A proline sits in a cysteine-rich loop of the target, a bifunctional NMN adenylyltransferase/Nudix hydrolase from Bacteroidota, and both helices of a 65-residue minibinder close around it. Every structure and binding effect described here is computed, not measured.

Target sequence: MNHPLRLFRYCPRCGSTRFGSHDSRSKCCADCGFTYYHNASTATVAVIFDSHGRLLVTRRAFDPARGTLDLPGGFVDPGESVEEGLRREVREETGGEVAEAAYLFSLPNIYLFSGMEVHTADMFFRCRLTDENAVNAADDAAELLWLPREEVCPTLFGLDSIRRGVERLTNVEE

Starting binder: GRSKEELRKFIAILKEHLQYLQEELEKQKKKKDHSKYKKVFIRVVEGFIQAIQYELDKLEKELNQ

Backbone model:
Amino acid sequence: MNHPLRLFRYCPRCGSTRFGSHDSRSKCCADCGFTYYHNASTATVAVIFDSHGRLLVTRRAFDPARGTLDLPGGFVDPGESVEEGLRREVREETGGEVAEAAYLFSLPNIYLFSGMEVHTADMFFRCRLTDENAVNAADDAAELLWLPREEVCPTLFGLDSIRRGVERLTNVEE
Amino acid sequence: GRSKEELRKFIAILKEHLQYLQEELEKQKKKKDHSKYKKVFIRVVEGFIQAIQYELDKLEKELNQ
Repeated sequence: MNHPLRLFRYCPRCGSTRFGSHDSRSKCCADCGFTYYHNASTATVAVIFDSHGRLLVTRRAFDPARGTLDLPGGFVDPGESVEEGLRREVREETGGEVAEAAYLFSLPNIYLFSGMEVHTADMFFRCRLTDENAVNAADDAAELLWLPREEVCPTLFGLDSIRRGVERLTNVEE
Repeated sequence: GRSKEELRKFIAILKEHLQYLQEELEKQKKKKDHSKYKKVFIRVVEGFIQAIQYELDKLEKELNQ
């Protein structure tokens, strides 16, 4: 059982050890009624096309899925809007500035870390950069590639949610 | 309210739980791990630690009244 709150053994309000599963993503204290929920973390995924219709992709330098393609993005920080997180992650990973962003769709994802389920909502945005020629891999970023549209194949993307997102992108002919 | 003996018992339990979570958090922070999911795991644990600390502060104030 990889309940997302399994490490939280005692009620934080009253100290009770009767702090058990209420449902698959929450625990409830049998003594004082305190209920705690695991909320899905928000991740951004930037679908960036240049003026030639090429897709900006990264090559993963580390596990999971080392050596496969990925899209720029990452988790939204506390205190950020989704748009702010999207712009920050794109800047950090590519050096580029987002000129325009439009929400496309989202996909749910579950990742097991240290025996706990980490639930995420992966939000895909169609983006255009202010200067498509100014992108550079940061020292700590994955390799960057401008991939021609005809070479965009979902099987090149190793992360499940990213591959499913690319599948949606390649199945929509508009 | 709760008797002072009950408050001391609850405070002790919460402090033990807090120490356990803090030790687990430090263990994960020290690992050489490049996964972005480590960051999310740390945030989840830190959030619960904050909930414990908030309640500890309240209980200790009640104990000293």

That proline is the target's Pro12. From there the site runs across its Phe8 and Tyr36 to another aromatic patch around Phe75, Tyr111 and Phe113. Each binder mutant is compared with the parent sequence, meaning the best design up to that point.

## Tyr20Glu

If Tyr20Glu is tested, it should come out ahead of the starting binder. On the binder's first helix, Tyr20 lies against the target's Arg9 and hydrogen bonds to it. Glutamate forms a salt bridge instead, and its negative charge probably suits the arginine better. Elsewhere, binder Glu24 and the backbone of binder Phe48 gain hydrogen bonds. The substitution is carried forward.

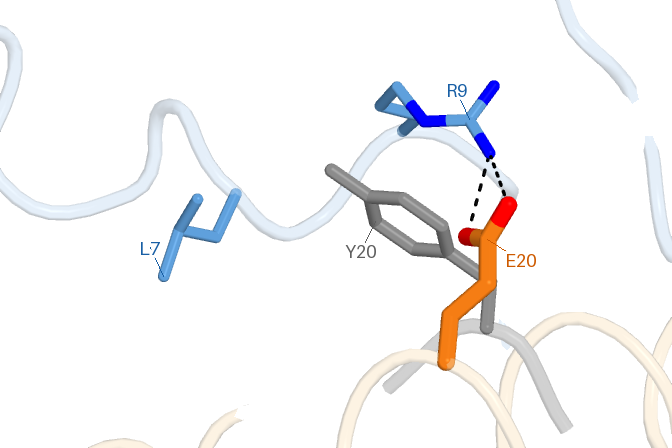
Tyr20Glu beside target Leu7 and Arg9, with the old side chain gray, the new one orange and target residues blue. In every panel, a dashed line is a polar contact in that particular model; a bond that most other predictions lack is treated as absent in the text.

## Tyr37Val

When Tyr37Val is applied, predicted binding stays about the same. Tyr37, on the second helix, touches target Phe75, Tyr111 and Thr120 and hydrogen bonds to Asn109. Valine keeps Phe75 and Tyr111 and trades the others for Phe113 and Val118, so new nonpolar contact may offset the lost bond. The parent sequence keeps tyrosine.

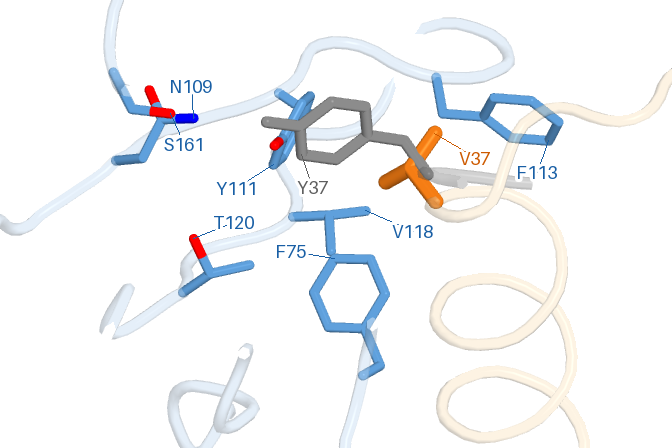
Tyr37Val among target Phe75, Asn109, Tyr111, Phe113 and Val118.

## Ala51Gln

When Ala51Gln is modeled, the complex is stabilized. Alanine at this second-helix position reaches only target Pro12, while glutamine extends to Phe34 and Tyr36, plausibly filling unused space. Binder Glu55 also gains a salt bridge with target Arg13. Gln51 joins the parent sequence.

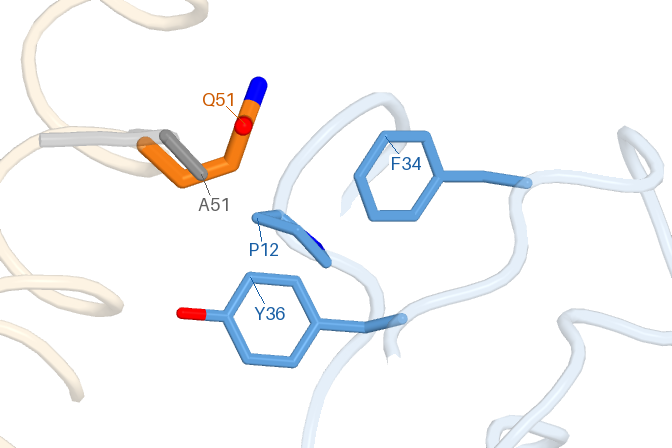
Ala51Gln with target Pro12, Phe34 and Tyr36.

## Phe48Tyr

According to the structural model, Phe48Tyr decreases binding. The second helix sets Phe48 among target Phe8, Pro12, Phe19 and Tyr36. Tyrosine adds a hydrogen bond to the backbone of target Tyr10 but loses Phe19. Burying a hydroxyl in this oily pocket may cost more than the bond repays, and phenylalanine stays.

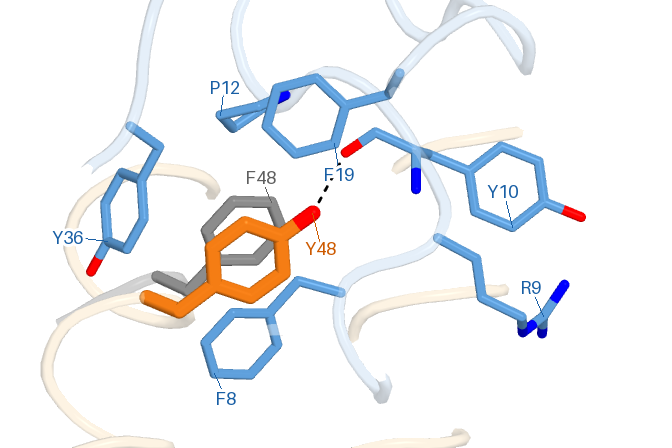
Phe48Tyr amid target Phe8, Tyr10, Pro12, Phe19 and Tyr36.

## Lys32Asn

Introduced into this binder, Lys32Asn has essentially no predicted effect. Lys32 sits in the loop between the helices and only grazes target Phe62, and asparagine finds no lasting partner. There seems little to lose or gain, and the parent sequence is unchanged.

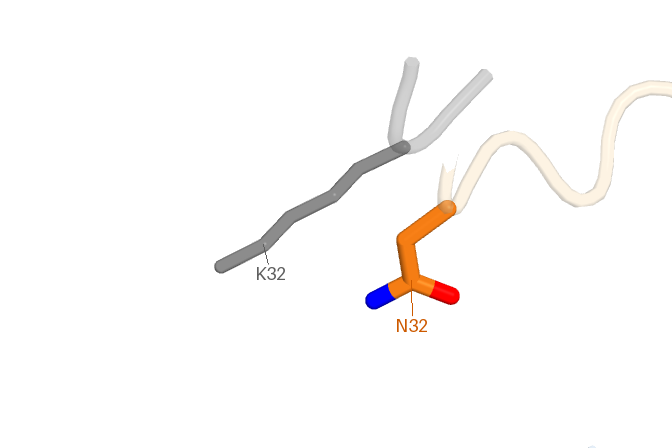
Lys32Asn, with no target residue near enough to draw.

## Leu14Ile

The Leu14Ile mutant should come out level with the parent sequence. On the first helix, leucine rests on target Pro12, whereas isoleucine meets Cys14 and Gly15. An equally large nonpolar side chain appears to cover this loop about as well. Leucine is retained.

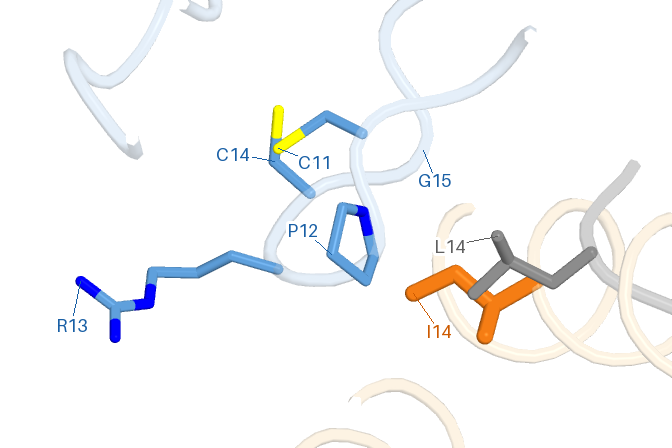
Leu14Ile along the target loop from Cys11 to Gly15.

## Phe10Leu and Gln28Met

When Phe10Leu and Gln28Met are applied together, binding should strengthen. Early in the first helix, Leu10 keeps phenylalanine's contact with target Cys14. At the far end, Met28 gives up a hydrogen bond to target Ser114 and lies against that serine and the nonpolar Leu7.

The neighbors adjust too: binder Glu24 shifts from Ser114 to Leu7, and binder Lys31 picks up a hydrogen bond to Ser114. Both substitutions are carried forward, though this mutant cannot separate their contributions.

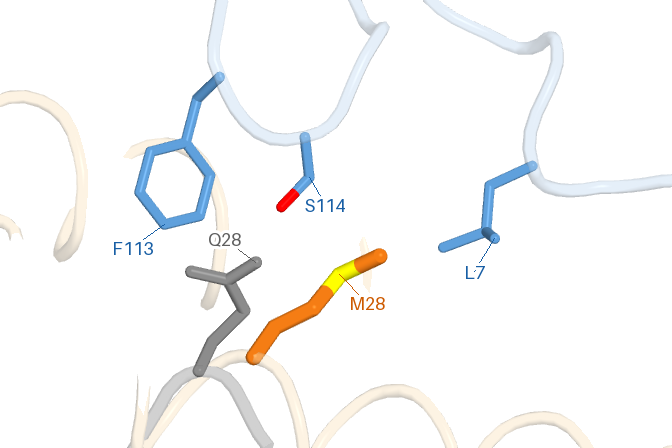
Gln28Met near target Leu7, Phe113 and Ser114.

## His17Gln

With His17Gln, the modeled complex is destabilized. On the first helix, histidine spans target Tyr10 and Gly15, while glutamine holds only Tyr10. The flat ring probably fits this surface better than a flexible amide does. Histidine stays.

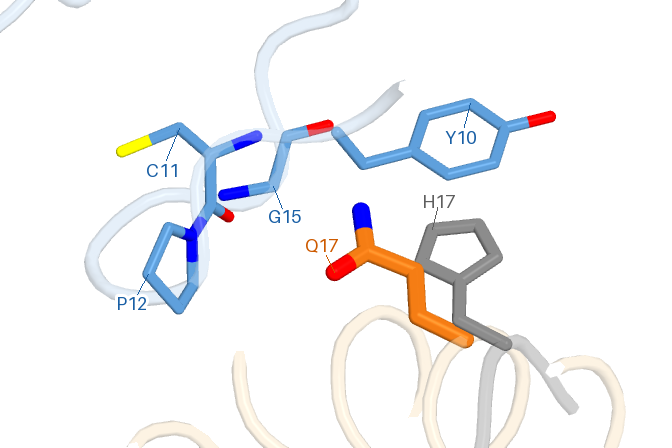
His17Gln beside target Tyr10, Cys11, Pro12 and Gly15.

## Gln51Leu

According to the model, Gln51Leu sharply decreases binding. Leucine touches the same target residues, Pro12, Phe34 and Tyr36, so its own contacts do not explain the drop. Elsewhere, hydrogen bonds vanish between the binder's Phe48 backbone and target Tyr36, and between binder Lys31 and target Ser114. The branched side chain may disturb how the binder sits. Glutamine is retained.

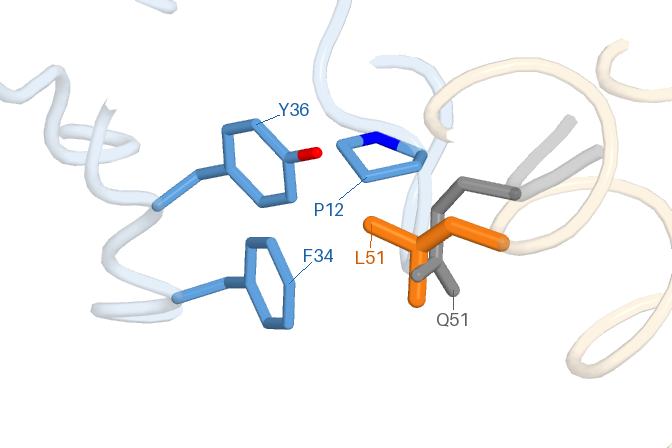
Gln51Leu with target Pro12, Phe34 and Tyr36.

## Ile52Leu

In this binder, Ile52Leu is expected to make little difference. Either side chain reaches from the second helix to target Pro12, whose nonpolar ring seems to accept both shapes. The parent sequence keeps isoleucine.

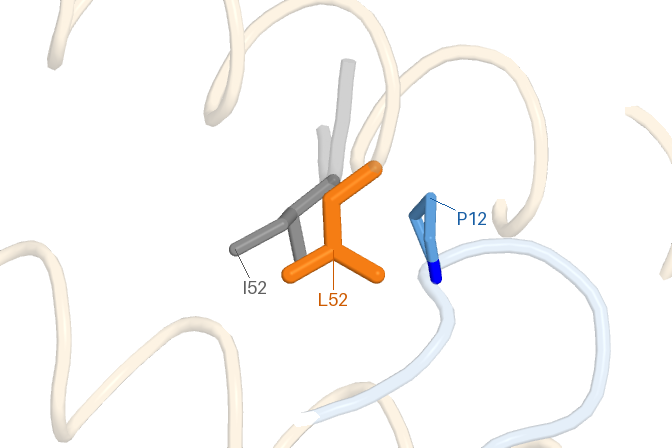
Ile52Leu next to target Pro12.

## Leu10Ile and Met28Gln

If Leu10Ile and Met28Gln are tested together, they should roughly match the parent sequence. Ile10 still touches target Cys14, while Gln28 leaves target Leu7, meets Phe113 and recovers its hydrogen bond to Ser114. This hints that methionine is dispensable and that replacing binder Phe10 mattered in the earlier pair, although the evidence is indirect. Neither substitution is kept.

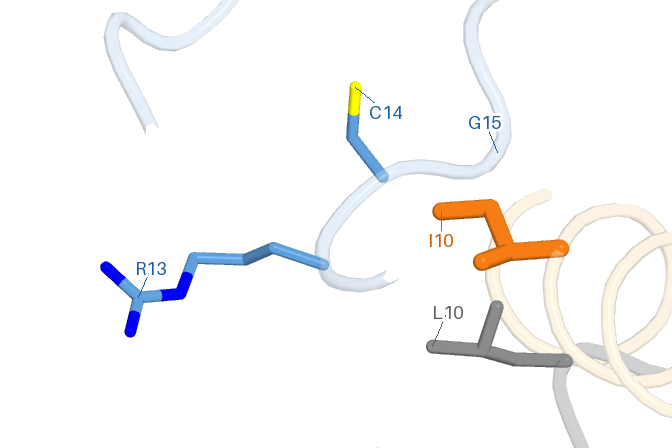
Leu10Ile near target Arg13, Cys14 and Gly15.

## Val44Met

When Val44Met is applied, binding should persist largely unchanged. Midway along the second helix, valine touches target Phe8, and the longer methionine reaches His38 instead. The exchange appears to be an even one, and valine stays.

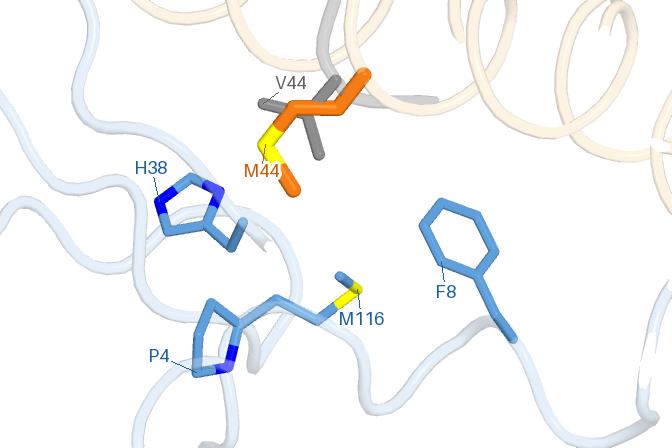
Val44Met among target Pro4, Phe8, His38 and Met116.

## Lys31Tyr and Glu55Gln

When Lys31Tyr and Glu55Gln are modeled together, the complex is strongly destabilized. In the binder's loop, Tyr31 loses lysine's hydrogen bond to target Ser114 and makes no stable contact in return. On the second helix, neutral Gln55 still touches target Arg13 but loses the salt bridge, along with its contact to Pro12. Either substitution, or both, could be responsible, and neither is kept.

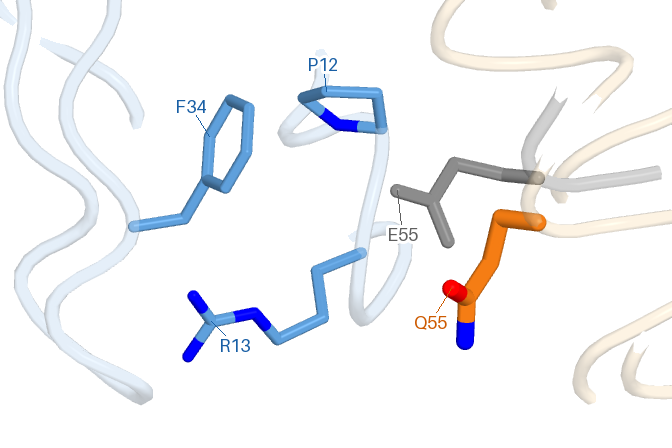
Glu55Gln beside target Pro12, Arg13 and Phe34.

## Leu10Val and Ile52Lys

The model predicts that Leu10Val with Ile52Lys greatly decreases binding. In the parent sequence, these positions touch target Cys14 and Pro12, respectively. The mutant cannot be placed reliably on the target, so its contacts are unknown. A charge against the proline is a plausible problem, but the shorter valine may also contribute. Both are set aside.

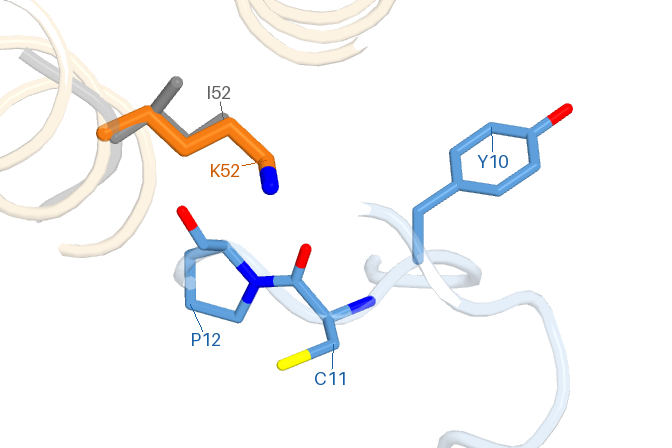
Ile52Lys near target Tyr10, Cys11 and Pro12, with the mutant overlaid on the parent sequence's pose.

## Phe48Gln

Introduced into this binder, Phe48Gln is predicted to impair binding. Glutamine keeps target Phe8 and Tyr36 but loses Pro12, Phe19 and the backbone hydrogen bond to Tyr36. Binder Val44 and Val45 also lose touch with Phe8. As with tyrosine, a more polar residue misses Phe19, suggesting that the pocket prefers a plain aromatic ring. Phe48 stays.

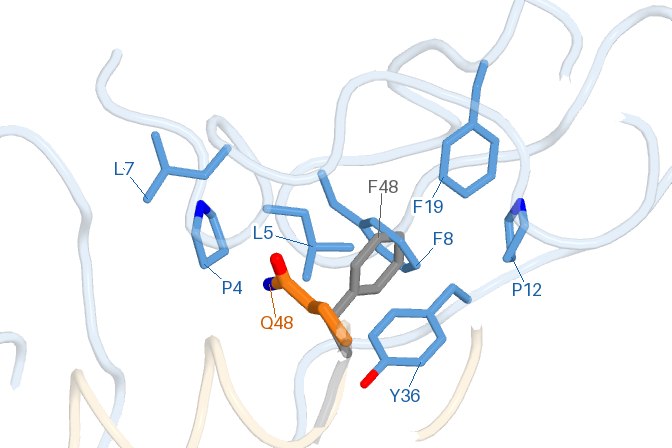
Phe48Gln amid target Phe8, Pro12, Phe19 and Tyr36.

## Leu14Ala

If Leu14Ala is tested, it should fall behind the parent sequence. Leu14 now only skims the target loop from Cys11 to Gly15, but alanine makes no steady contact at all, and binder Leu10 loses target Cys14. Since isoleucine is tolerated here, nonpolar bulk may help seat the helix even when its direct contacts are light. Leucine is retained.

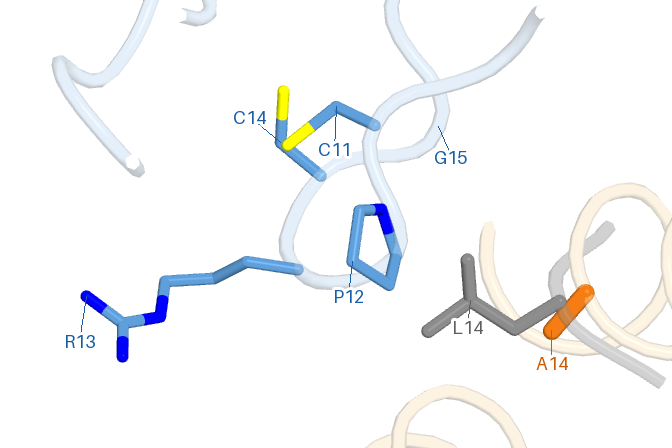
Leu14Ala along the target loop from Cys11 to Gly15.

## What this target wants

The best design overall carries Phe10Leu, Tyr20Glu, Gln28Met and Ala51Gln. It is predicted to bind far better than the start, with a confidently modeled interface.

Final binder: GRSKEELRKLIAILKEHLQELQEELEKMKKKKDHSKYKKVFIRVVEGFIQQIQYELDKLEKELNQ

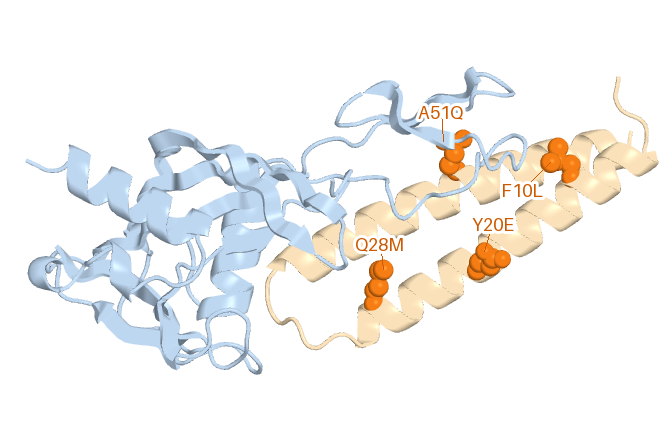
The final complex, with the target pale blue, the binder pale orange and side chains that differ from the start as orange spheres.

Around target Pro12, the predictions favor phenylalanine at binder position 48, glutamine at 51 and isoleucine or leucine at 52. On the first helix, they favor histidine at 17 and leucine or isoleucine at 10 and 14. Glutamate appears to suit the flanking target arginines, at binder position 20 near Arg9 and at 55 near Arg13. However, Glu20's salt bridge is absent from the final model, and Glu55 is never changed alone.

Across the rest of the modeled site, binder Tyr37, Val40 and Phe41 cover the patch around target Phe75 and Phe113, and valine also serves at 37. Binder Lys36 pairs with target Glu93, and Lys39 and Arg43 with target Asp77, though no mutant probes these salt bridges. Binder positions 28, 32 and 44 appear to allow some variation.

The predictions argue against more polar residues at 48, leucine at 51, glutamine at 17 and alanine at 14, and strongly against pairing Lys31Tyr with Glu55Gln or Leu10Val with Ile52Lys. They favor a snug, mostly nonpolar collar around the target's proline, with complementary polar and charged side chains at its rim.